Minibinder variants against Drosophila C3G

The binder covered a largely helical surface of Guanine nucleotide-releasing factor 2 (C3G) from Drosophila melanogaster. One side of this surface was a patch of proline and aliphatic residues rimmed by glutamates and lysines. The other was a helix rich in aromatic residues, together with the loop leading into it.

Target sequence: KSLEIAEQMTLLDAELFTKIEIPEVLLFAKDQCEEKSPNLNKFTEHFNKMSYWARSKILRLQDAKEREKHVNKFIKIMKHLRKMNNYNSYLALLSALDSGPIRRLEWQKGITEEVRSFCALIDSSSSFRAYRQALAETNPPCIPYIGLILQDLTFVHVGNQDYLSKGVINFSKRWQQYNIIDNMKRFKKCAYPFRRNERIIRFFDNFKDFMGEEEMWQISEKIKPR

Starting binder, 93 residues: SEAEYAKFILKFLLVIAKLLIRHAREKAEKGDLESAIELLEFAIEWAKFALEFAEKALEELGDPEAKELIREAEELIKEAEKLIEELKREKEK

In the starting design, the binder's first helix ran from the target's aromatic patch (F171, W175, Y178) to its aliphatic patch (I22, P23, L26, L27). The second helix shared the aliphatic patch, formed salt bridges with target K30 and K36, and reached the target loop at D162, Y163 and I169. All structures and outcomes here are a model's predictions, unverified by experiment. Each trial was made from and compared with the best design so far, called the reference, and every mutation was in the binder.

Trial 1. V15F/F49W changed a valine with no steady target contact and a phenylalanine that lay against target D162, Y163, I169 and R174. The pair was predicted to be tolerated, and the starting design remained the reference. F15 reached target K185, while W49 kept only D162 and R174. A new contact may have offset the lost ones, or neither change may have mattered much.

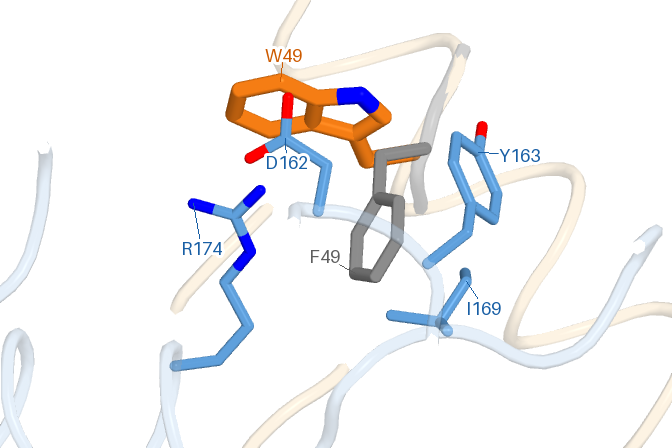
F49W beside target D162, Y163, I169 and R174, with the old side chain in gray, the new one in orange and target residues in blue. Here and below, any dashes link polar atoms that lie close in one sampled model; the text goes by what most predictions agree on, which may be fewer bonds.

Trial 2. F8N/V15M replaced a ring resting on target W175 and Y178 and lengthened the unengaged valine. Predicted affinity was about the same, and neither mutation was kept. N8 only grazed target Y178, and M15 reached target K185. The ring at position 8 therefore seemed dispensable, although the methionine could have masked a cost.

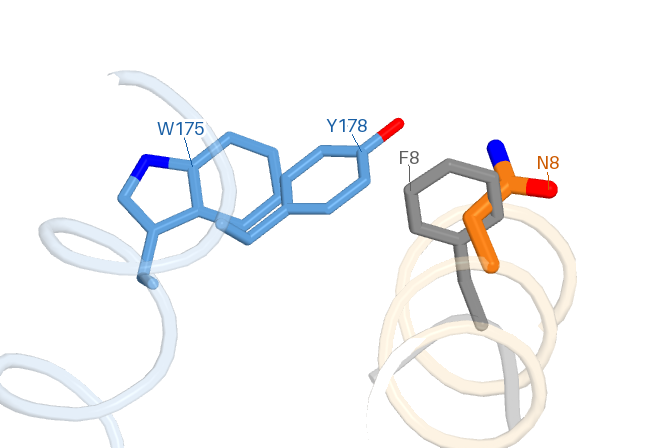
F8N with target W175 and Y178.

Trial 3. L20T/E45Y altered a leucine touching target P23 and a glutamate that formed a salt bridge with target K30. The result was a large predicted loss, so the reference stood. The model could no longer place the binder reliably. Reduced nonpolar cover of the proline and removal of the charge pair were both plausible causes, and this trial did not separate them.

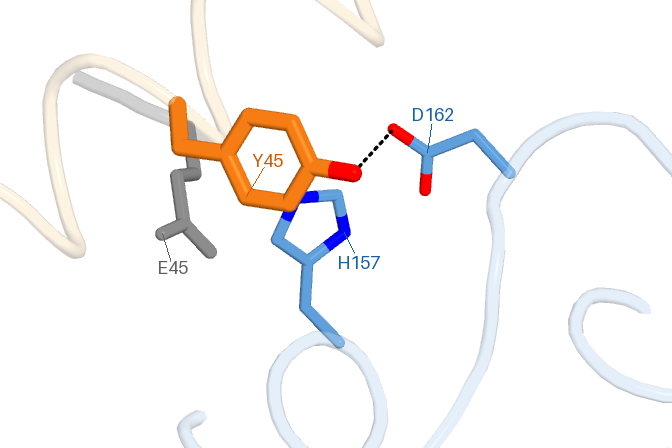
E45Y near target H157 and D162, with the old binder laid onto the new pose.

Trial 4. V15W/L39I put a tryptophan in place of the unengaged valine and reshaped a leucine that only brushed target L27. By the model, this variant was far more likely to bind, and it became the reference. W15 lay against target I181 and K185, and I39 settled onto target L27. Phenylalanine and methionine at position 15 had reached only K185, so the broader indole may have helped by also covering the nonpolar I181. The gain could not be assigned to either mutation alone, however.

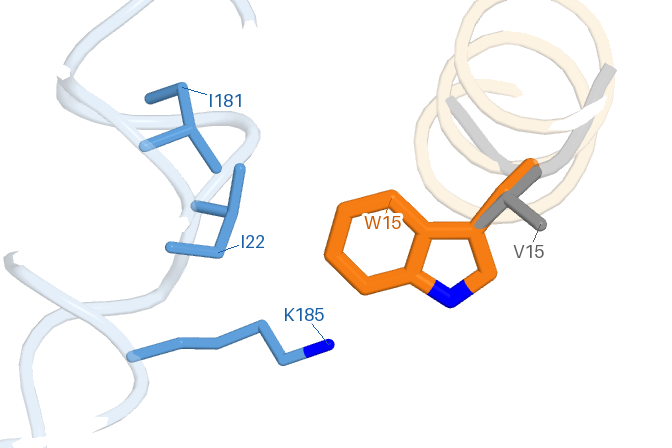
V15W with target I22, I181 and K185.

Trial 5. E52W replaced a glutamate that both leaned on target Y163 and hydrogen-bonded to it. Predicted affinity was much lower, and the mutation was dropped. No reliable binding arrangement emerged. Tryptophan cannot accept a hydrogen bond as a carboxylate does, and its bulk may also have crowded the target loop.

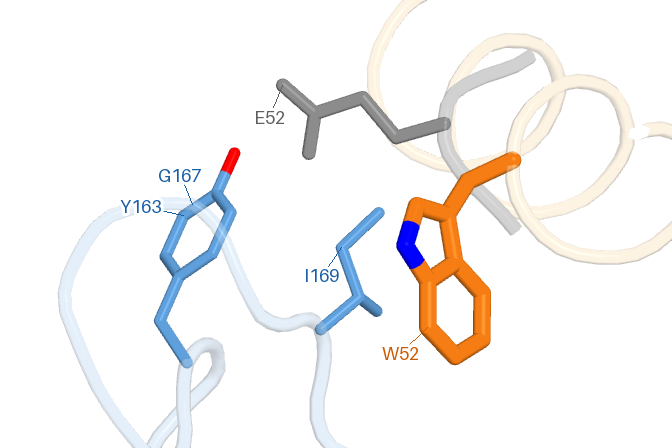
E52W with target Y163, G167 and I169.

Trial 6. F49M exchanged the ring contacting target D162, Y163, I169 and R174 for a flexible side chain. The model found it about as likely to bind as the reference, which kept F49. M49 held the three loop contacts but lost R174. Together with the earlier tryptophan, this suggested that the position accepted several large hydrophobic shapes.

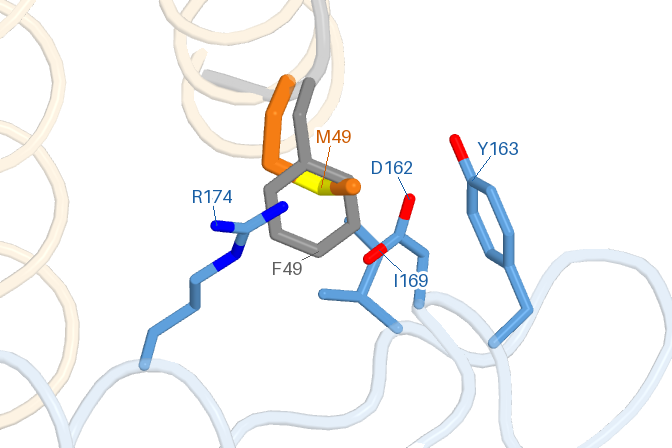
F49M with target D162, Y163, I169 and R174.

Trial 7. F8V shortened the side chain lying on target W175 and Y178. It was predicted to be advantageous and was carried forward. V8 touched the same two residues, so the contacts did not explain the gain. Possibly a compact nonpolar group fitted against these rings more easily than phenylalanine, while keeping contact that asparagine had largely lost.

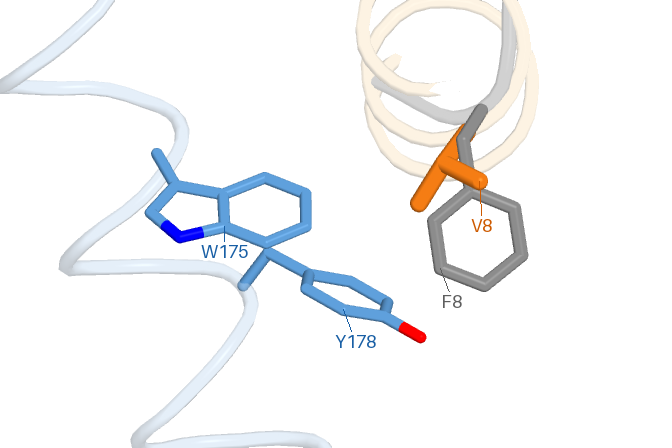
F8V with target W175 and Y178.

Trial 8. H23Y/E26W changed a histidine that hydrogen-bonded to target E21 and touched target P23, along with a glutamate close to the like charge of E21. Predicted affinity hardly moved, leaving the reference in place. Binder Y23 spread across target E21, P23, E24 and L27 and hydrogen-bonded to the backbone of K36, while binder W26 made only glancing contact with target P38. Wider contact and removal of a likely repulsion thus brought no net benefit, for reasons the contacts did not reveal.

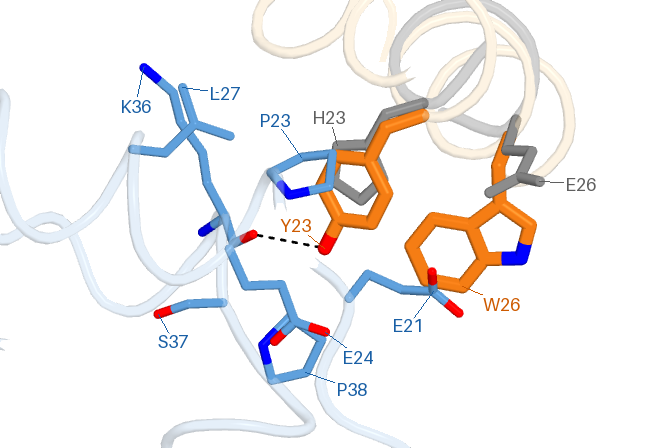
H23Y/E26W with target E21, P23, E24, L27, K36, S37 and P38.

Trial 9. F42L/F53L removed two rings from the second helix, the first lying on target L26, L27 and K30 and the second on target I169 and F171. The pair was predicted to be damaging and was not kept. L53 retained both partners, whereas L42 lost L26 and only skimmed L27 and K30. This pointed to poorer coverage of the aliphatic patch as the likelier cause, though F42L was never tested alone.

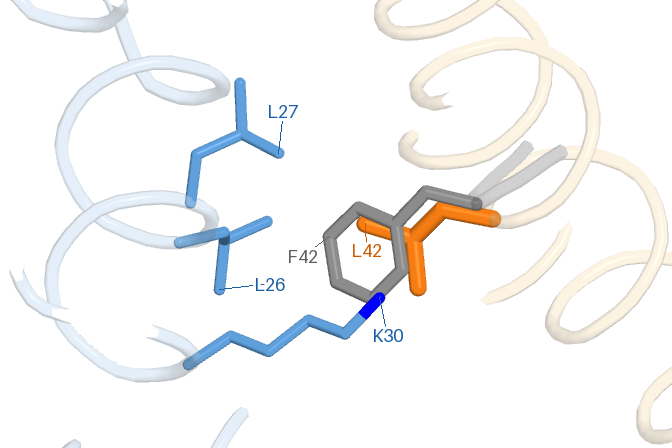
F42L with target L26, L27 and K30.

Trial 10. H23W enlarged the histidine next to target E21 and P23. There was no clear predicted gain or loss, and the reference was unchanged. W23 contacted target E21, P23, E24 and P38 and hydrogen-bonded to the K36 backbone. It gave up the hydrogen bond to E21, so the exchange may have been roughly even.

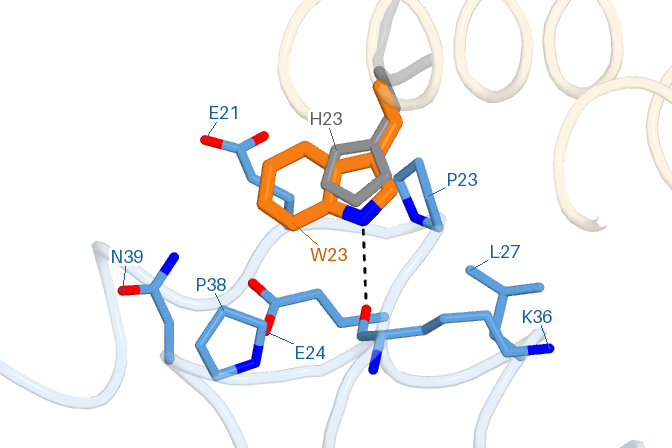
H23W with target E21, P23, E24, L27, K36, P38 and N39.

Trial 11. H23Y/F53I changed the same histidine at target E21 and P23, together with the phenylalanine on target I169 and F171. Predicted affinity was higher, and both mutations entered the reference. Y23 made the same contacts as in trial 8, including the backbone hydrogen bond, and I53 kept the phenylalanine's partners. Since H23Y had given no gain alongside E26W, either isoleucine contributed here or W26 had cancelled a benefit of the tyrosine.

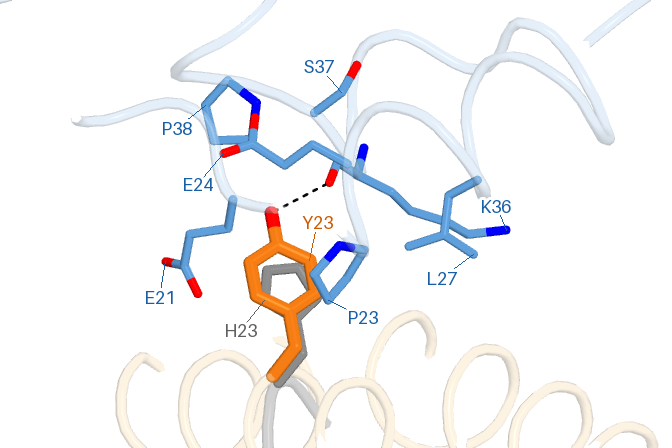
H23Y with target E21, P23, E24, L27, K36, S37 and P38.

Trial 12. Y5L/F12V replaced a tyrosine resting on target F171 and W175 and a phenylalanine spanning target Q177, Y178 and I181. The variant was much less likely to bind, by the model, and was set aside. L5 kept only W175 and V12 only Y178, while binder V8 lost target Y178 and binder W15 lost target I181. The smaller side chains probably loosened the seating of the first helix along the aromatic patch.

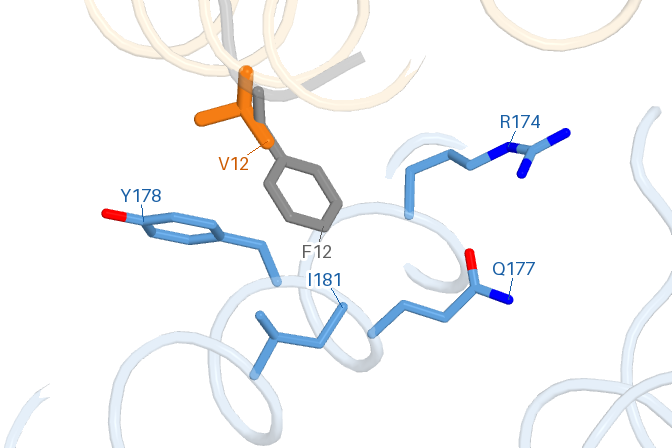
F12V with target R174, Q177, Y178 and I181.

Trial 13. Y23W/I53V altered the tyrosine contacting target E21, P23, E24, L27 and the K36 backbone, and trimmed the isoleucine on target I169 and F171. The combination was predicted to be tolerated but did not displace the reference. W23 kept the backbone hydrogen bond and traded target L27 for P38, and V53 held both partners. Preserving most of the interactions may explain why so little changed.

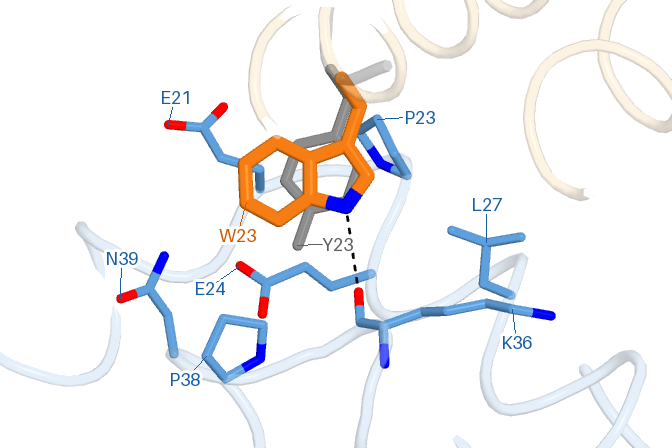
Y23W with target E21, P23, E24, L27, K36, P38 and N39.

Trial 14. Y5I/F12I put isoleucines in place of the tyrosine on target F171 and W175 and the phenylalanine on target Q177, Y178 and I181. A large predicted loss followed, and the reference was retained. I5 had no lasting target contact, I12 touched only Y178, and binder V8 and I9 both lost target W175. As in trial 12, branched aliphatic residues seemed unable to match the reach of the rings, although neither trial showed which ring mattered more.

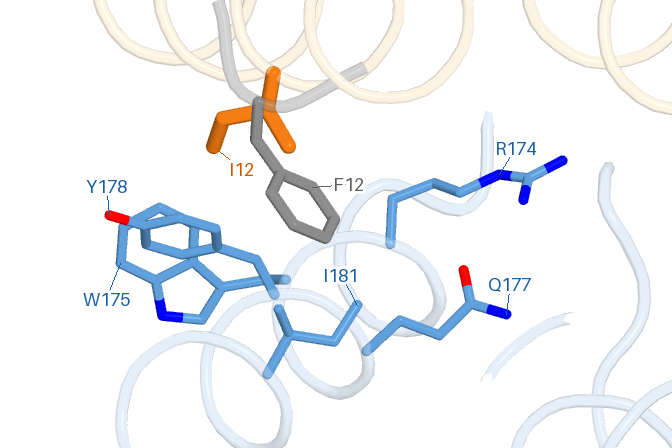
F12I with target R174, W175, Q177, Y178 and I181.

The best design was the reference from trial 11, carrying F8V/V15W/H23Y/L39I/F53I. Its predicted affinity was far higher than that of the start, and its interface was modelled with confidence.

Final sequence: SEAEYAKVILKFLLWIAKLLIRYAREKAEKGDLESAIEILEFAIEWAKFALEIAEKALEELGDPEAKELIREAEELIKEAEKLIEELKREKEK

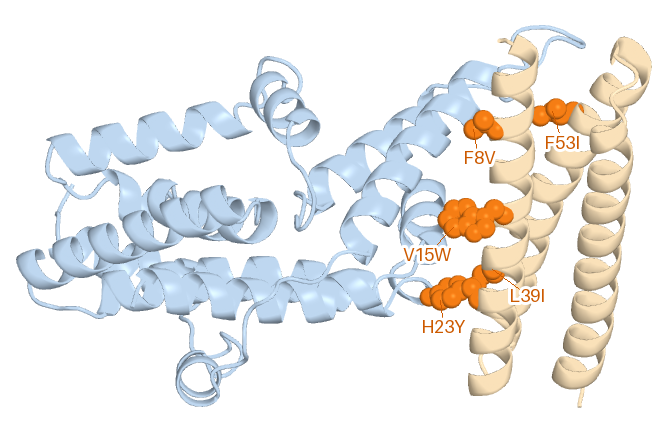
The whole final complex, with the target in pale blue, the binder in pale orange and side chains that differ from the start as orange spheres.

Overall, the predictions favored broad hydrophobic coverage of both target patches. Along the target's aromatic helix, this meant binder rings at Y5 and F12, a compact valine at position 8, and W15 extending to target I181 and K185. Over the aliphatic patch, it meant binder F42 and I39, the latter supported only jointly with W15. At the rim, the favored design used binder Y23 to cover target P23 and hydrogen-bond to the K36 backbone, and tryptophan appeared to be an acceptable substitute.

At the target loop, the predictions favored binder E52 as a partner for target Y163, while allowing some choice of hydrophobic side chain at binder positions 49 and 53. They disfavored tryptophan at 52, aliphatic residues at 5 and 12 together, and the pairs F42L/F53L and L20T/E45Y.